The target is arsenate reductase.

Target sequence: MTQQGLRKPRVLFLCTGNTARSQMAQVLLEQHAGERYEVISAGLEPGEVNPLTVRVLEEAGLPTAHLQSKGVKPLIAEHFTFVITVCDRAEQNCPIFPSATYRLHWPFQDPAAAQGSEEERLTVFRQVRDEIEAQVQAWLRERA

Starting minibinder sequence: QEKSLEEKFLEKFLDHLKENKEEIKEQGYTAEYYINNLKQYRKIFEDEELFEKFYDEIEEVWEQ

Every structure and outcome here reflects a computational model's view of the interface, not a laboratory measurement.

## Mutant 1

According to the structural model, p.Phe13Val + p.Tyr41Val greatly decreases binding. In the starting binder, Phe13 rests against target Ile96 and Pro98, while Tyr41 contacts target Leu44 and Val72 and hydrogen-bonds to the Ile96 backbone. The mutant has no reliable pose. Valine probably reaches too little of this surface, and its side chain cannot hydrogen-bond. The starting sequence remains the working design.

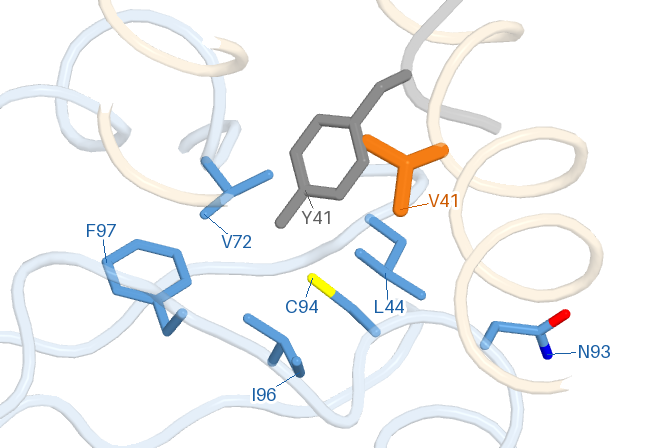
Binder p.Tyr41Val (old side chain gray, new orange) is shown with target Leu44, Val72 and Ile96 (blue). Dashes in these pictures mark polar contacts in a single prediction; the text counts only contacts that most of the models share.

## Mutant 2

With p.His16Gln + p.Asn36Asp, predicted binding holds roughly steady. Binder Gln16 retains the histidine's contact with target Arg103 but loses Ile96, and either residue at position 36 only grazes target Asn93. Binder Leu5 also loses target Ile76. These changes appear tolerable, but the edits are not retained.

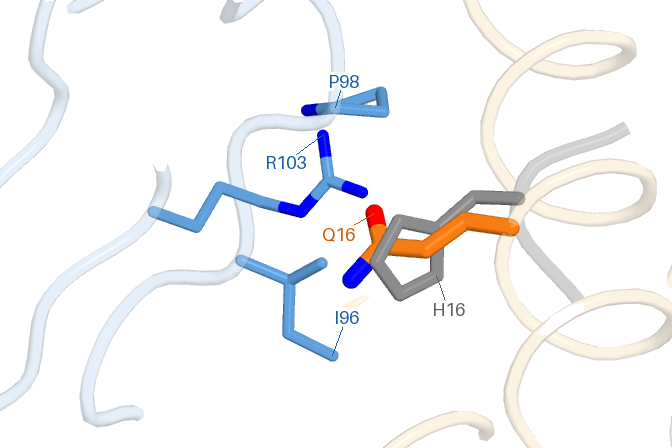
Binder p.His16Gln is shown with target Ile96, Pro98 and Arg103.

## Mutant 3

In the p.Phe13Leu + p.Phe45Tyr mutant, the modelled interaction is severely weakened. Binder Phe13 originally meets target Ile96 and Pro98, and binder loop residue Phe45 meets target Lys73 and Ile76. Without a dependable pose, the cost of removing one ring cannot be separated from that of adding a hydroxyl to the other.

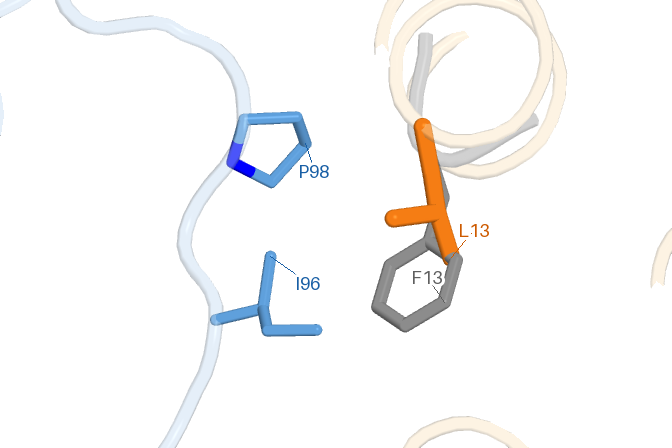
Binder p.Phe13Leu is overlaid on the earlier pose beside target Ile96 and Pro98.

## Mutant 4

The predicted affinity of p.Phe9Ile + p.Asn37Met falls sharply, and its placement is uncertain. Beforehand, Phe9 in the binder's first helix contacts target Ile76, Phe97 and Pro98. Asn37, in its second helix, lies against target Pro95 and Ile96 and hydrogen-bonds to the latter's backbone. Losing the ring, the amide or both could account for the decline.

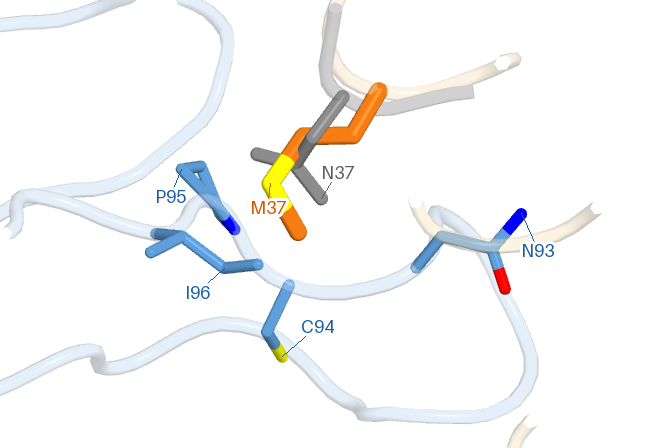
Binder p.Asn37Met is overlaid on the earlier pose beside target Cys94, Pro95 and Ile96.

## Mutant 5

The model indicates that p.Tyr34Phe + p.Phe45Val decreases binding, with no trustworthy pose. In the working design, Tyr34 contacts target Ile96, and Phe45 contacts target Lys73 and Ile76. Shrinking Phe45 is the larger chemical change, although the missing Tyr34 hydroxyl may also matter.

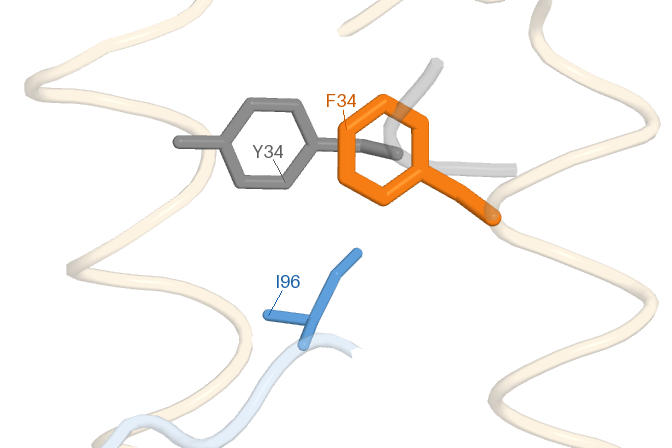
Binder p.Tyr34Phe is shown with target Ile96.

## Mutant 6

With p.Leu5Asp + p.Gln40Met, predicted binding improves. Binder Asp5 keeps the leucine's contacts with target Ile76 and Ala77. In the second helix, Met40 preserves the glutamine's contact with target Leu44 and adds Glu45. A flexible, nonpolar side chain plausibly suits that leucine better than an amide, though neither edit is tested alone. Both enter the working design.

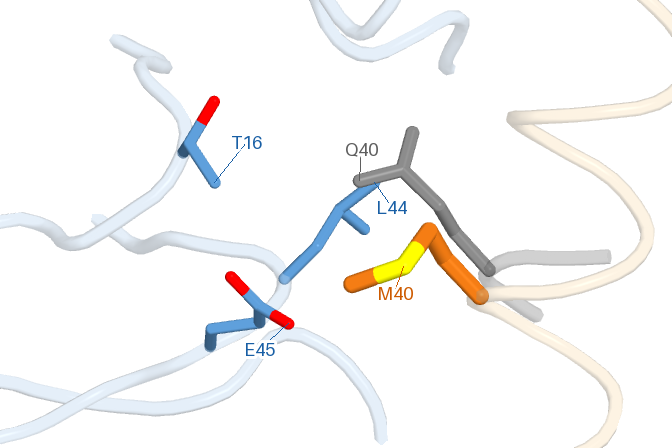
Binder p.Gln40Met is shown with target Thr16, Leu44 and Glu45.

## Mutant 7

In the p.Glu6Asp + p.Ile44Tyr mutant, the computed interaction is much weaker. Before the edits, binder Glu6 touches target Ile76, and binder Ile44 sits against target Leu44 and Lys73. Aspartate may be too short or tyrosine too bulky, but the model cannot place the mutant well enough to tell.

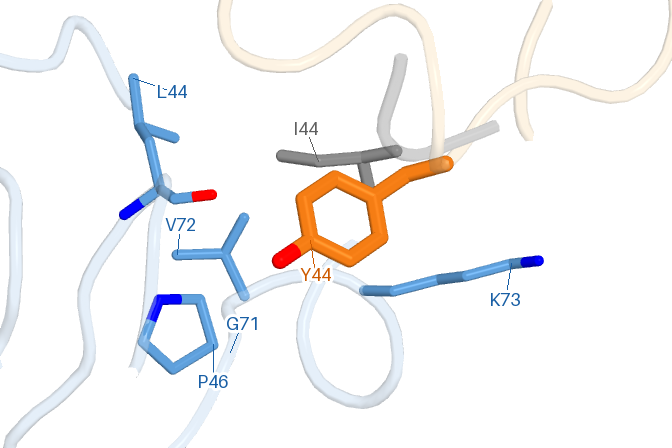
Binder p.Ile44Tyr is overlaid on the earlier pose beside target Leu44, Val72 and Lys73.

## Mutant 8

The expected affinity of p.Asn37Tyr + p.Lys43Thr drops steeply, leaving the pose unresolved. In the working design, Asn37 hydrogen-bonds to the backbone of target Cys94 and Ile96, whereas Lys43 only brushes target Glu45. Replacing the compact amide with a large ring is therefore the likelier cause.

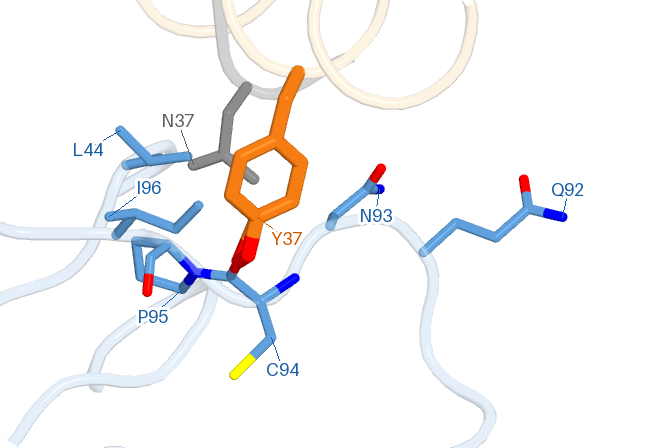
Binder p.Asn37Tyr is shown with target Asn93, Cys94, Pro95 and Ile96.

## Mutant 9

According to the model, p.Asp5Gly + p.Ile44Leu decreases binding. Binder Gly5 loses target Ala77 and scarcely reaches Ile76. The binder's new Leu44 makes a backbone hydrogen bond to target Lys73 but loses the isoleucine's packing against target Leu44 and Lys73. Elsewhere, binder Met40 gains target Asn93, and binder His16 loses target Ile96. Reduced packing, or glycine's poor helix propensity, may explain the result.

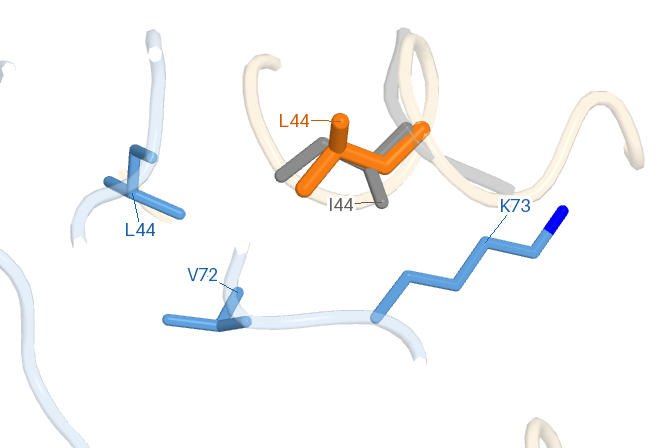
Binder p.Ile44Leu is shown with target Leu44, Val72 and Lys73.

## Mutant 10

With p.Phe13Tyr + p.Tyr55Leu, modelled binding improves over the working design. Binder Phe13 by now contacts only target Ile96, whereas Tyr13 also reaches Pro98. Position 55, in the third helix, has no consistent target contact before or after. Binder Glu6 trades target Ile76 for a salt bridge with Lys73, and binder Met40 gains target Asn93 and Pro95, while binder His16 and Tyr33 lose target Ile96 and Cys94, respectively. The benefit may thus reflect a broader resettling of the interface. Both edits are carried forward.

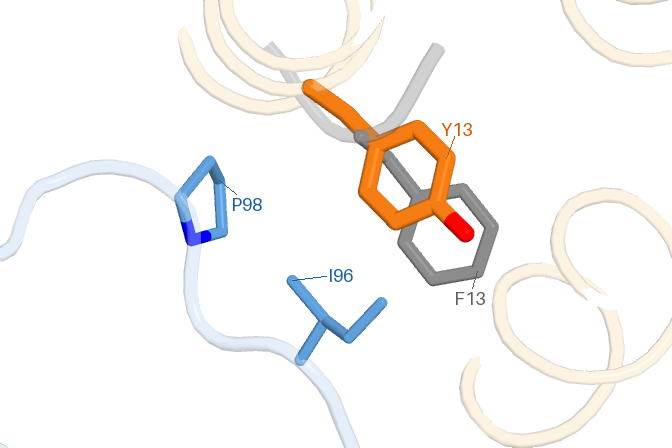
Binder p.Phe13Tyr is shown with target Ile96 and Pro98.

## Mutant 11

In the p.Asn37Met + p.Met40Tyr mutant, the predicted interaction is greatly weakened. Binder Met37 contacts target Leu44, Asn93 and Pro95 but forfeits the hydrogen bonds to the Cys94 and Ile96 backbone. Binder Tyr40 exchanges target Pro95 for Glu45 and hydrogen-bonds to Asn93. Among other shifts, binder Glu6 loses its salt bridge and binder Tyr33 bonds to the target Cys94 backbone. The new contacts apparently cannot compensate for the lost polar anchors.

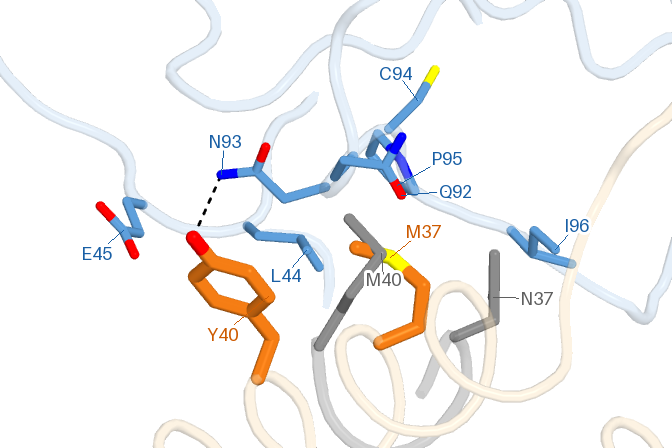
Binder p.Asn37Met + p.Met40Tyr is shown with target Leu44, Glu45, Asn93 and Pro95.

## Mutant 12

The computed affinity of p.Glu6Asp + p.Tyr13Met decreases sharply, and no credible pose emerges. Shortening binder Glu6 may break its salt bridge with target Lys73, while methionine lacks the flat ring that binder Tyr13 presents to target Ile96 and Pro98.

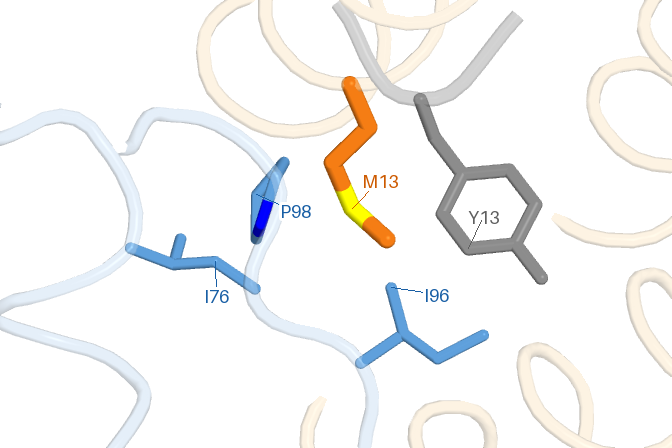
Binder p.Tyr13Met is shown with target Ile76, Ile96 and Pro98.

## Mutant 13

In the structural model, p.His16Trp + p.Tyr41Ile greatly decreases binding. Binder Trp16 keeps target Arg103 and adds Ile96. Binder Ile41, however, retains only target Pro95, losing Leu44, Val72 and Ile96, including the backbone hydrogen bond. This points to the tyrosine's reach and hydroxyl as the main losses.

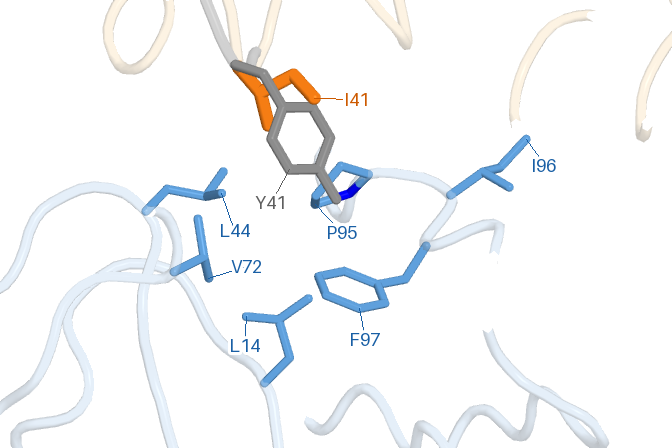
Binder p.Tyr41Ile is shown with target Leu44, Val72, Pro95 and Ile96.

## Mutant 14

With p.Lys12Ile + p.His16Lys, predicted binding stays about level. Binder Ile12 contacts target Pro98 and Ser99 as the lysine does, suggesting that charge is dispensable there. Binder Lys16 leaves target Arg103, perhaps through charge repulsion, and merely skims Pro98 and Ala100. The working design is unchanged.

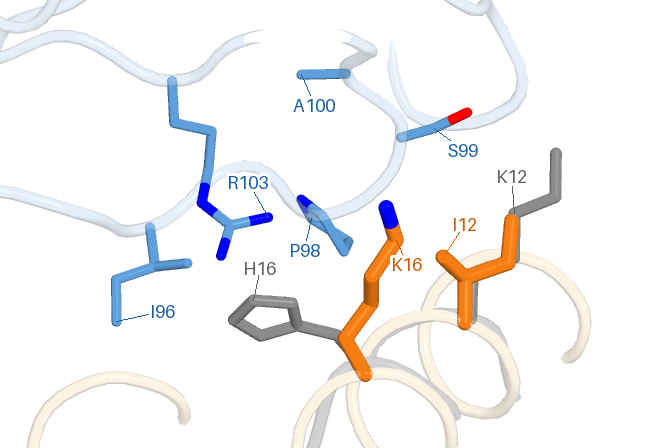
Binder p.Lys12Ile + p.His16Lys is shown with target Pro98, Ser99, Ala100 and Arg103.

## Mutant 15

In the p.Lys12Trp + p.Tyr33His mutant, the modelled interaction is essentially preserved. Binder Trp12 adds target Ala77 to the existing Pro98 and Ser99 contacts, while binder His33 loses the tyrosine's faint contacts with target Asn93 and Ile96. Both positions seem permissive, although opposing effects could cancel. Neither edit is kept.

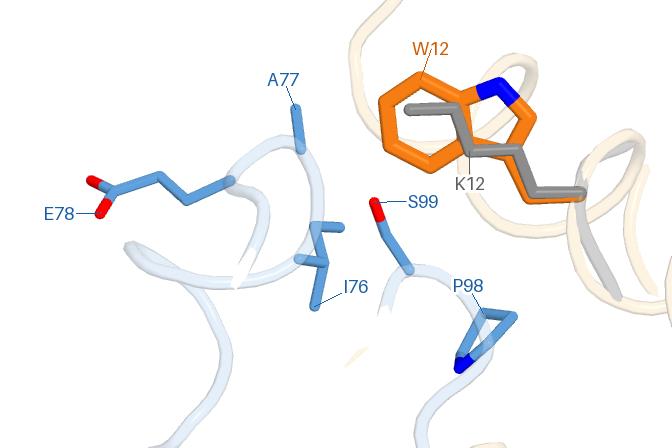
Binder p.Lys12Trp is shown with target Ala77, Pro98 and Ser99.

## Mutant 16

The predicted affinity of p.Asn37Leu + p.Glu46Lys is far lower, with no reliable placement. Leucine resembles binder Asn37 in size but cannot reproduce its hydrogen bonds to target Cys94 and Ile96. Binder loop residue Glu46 forms a salt bridge with target Lys73, which charge reversal could turn into repulsion.

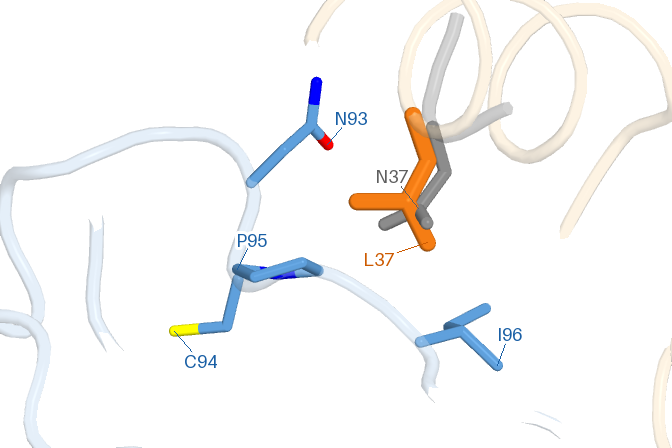
Binder p.Asn37Leu is overlaid on the earlier pose beside target Cys94, Pro95 and Ile96.

## Mutant 17

According to the model, p.Asn37Trp + p.Ile44Glu strongly decreases binding and leaves the pose uncertain. Tryptophan probably cannot fit where binder Asn37 meets the target backbone. Glutamate might seem suited to target Lys73, but binder Ile44 engages that residue through packing and a backbone hydrogen bond, neither of which requires charge.

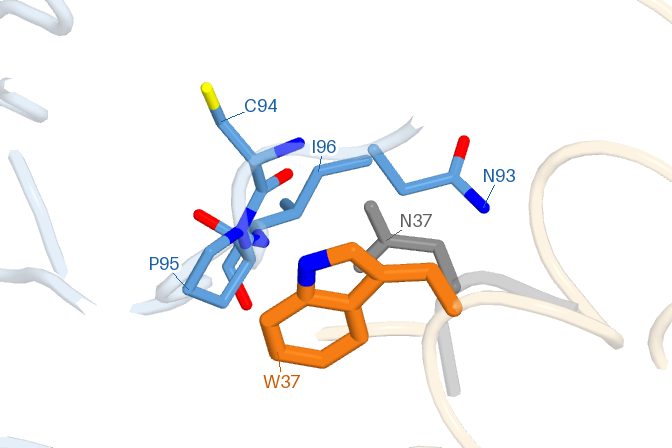
Binder p.Asn37Trp is overlaid on the earlier pose beside target Cys94, Pro95 and Ile96.

## Mutant 18

With p.Met40Val + p.Ile44Asp, computed binding deteriorates severely, and the binder cannot be placed with confidence. Valine likely lacks the reach of binder Met40 across target Leu44, Asn93 and Pro95, while aspartate removes the nonpolar surface that binder Ile44 offers target Lys73. Both replacements are also less favorable in helices.

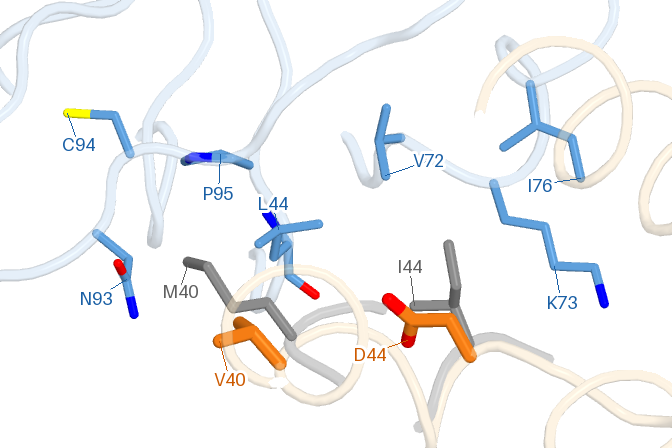
Binder p.Met40Val + p.Ile44Asp is overlaid on the earlier pose beside target Leu44, Lys73, Asn93 and Pro95.

## Mutant 19

In the p.His16Phe + p.Ile24Ala mutant, the predicted interaction is strengthened. Binder Phe16 keeps the histidine's contact with target Arg103 and adds Ile96, plausibly because a nonpolar ring suits both arginine's flat face and an aliphatic neighbor. Position 24, also in the first helix, has no consistent target contact in either form, though an indirect contribution remains possible. Both edits are retained.

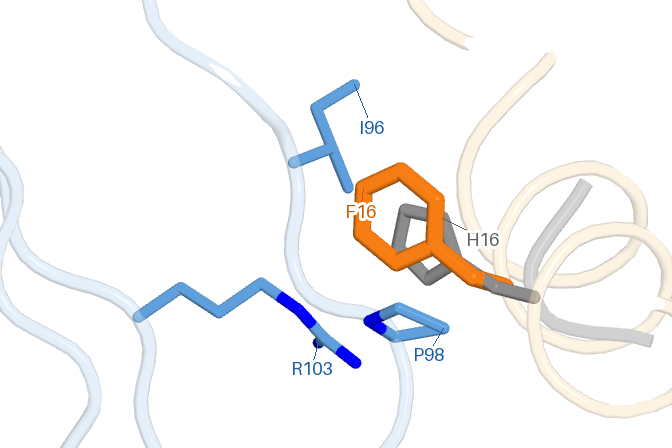
Binder p.His16Phe is shown with target Ile96, Pro98 and Arg103.

## Design and target preferences

The best design carries p.Leu5Asp + p.Phe13Tyr + p.His16Phe + p.Ile24Ala + p.Gln40Met + p.Tyr55Leu. It has a confidently modelled interface and is predicted to bind far better than the starting design.

Final sequence: QEKSDEEKFLEKYLDFLKENKEEAKEQGYTAEYYINNLKMYRKIFEDEELFEKFLDEIEEVWEQ

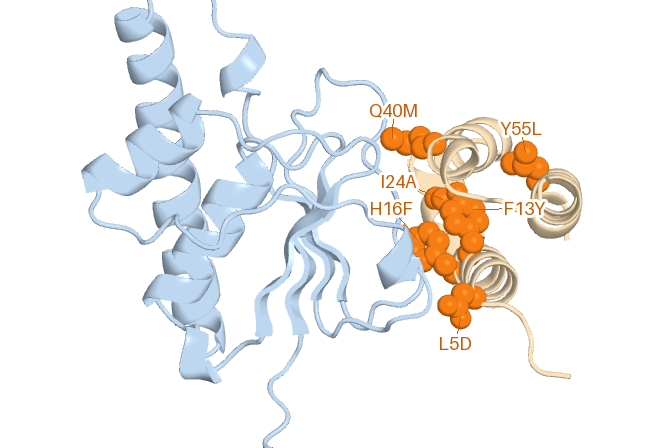
The final complex shows the target in pale blue and the binder in pale orange, with side chains changed from the start as orange spheres.

The predictions favor a binder that surrounds the target's Asn93 to Pro98 loop with nonpolar side chains while hydrogen-bonding to its backbone. Because all edits come in pairs, individual preferences are inferred. Binder Asn37 and Tyr41 supply those hydrogen bonds, and every mutant replacing either fares far worse. Aromatic rings are favored at binder positions 9, 13 and 16, together covering target Ile76, Ile96, Phe97, Pro98 and Arg103, although position 16 tolerates other chemistry. The binder's long, flexible Met40 suits target Leu44 and Pro95, and its Ile44 rests against target Lys73, which also pairs with binder Glu6 and Glu46. Binder positions 12, 33 and 36 appear adaptable.

The predictions argue against hydrophobic or bulky replacements for binder Asn37, aliphatic residues at positions 9, 13 and 41, substitutions at Ile44 or Phe45, shortening Glu6, and reversing the charge of Glu46.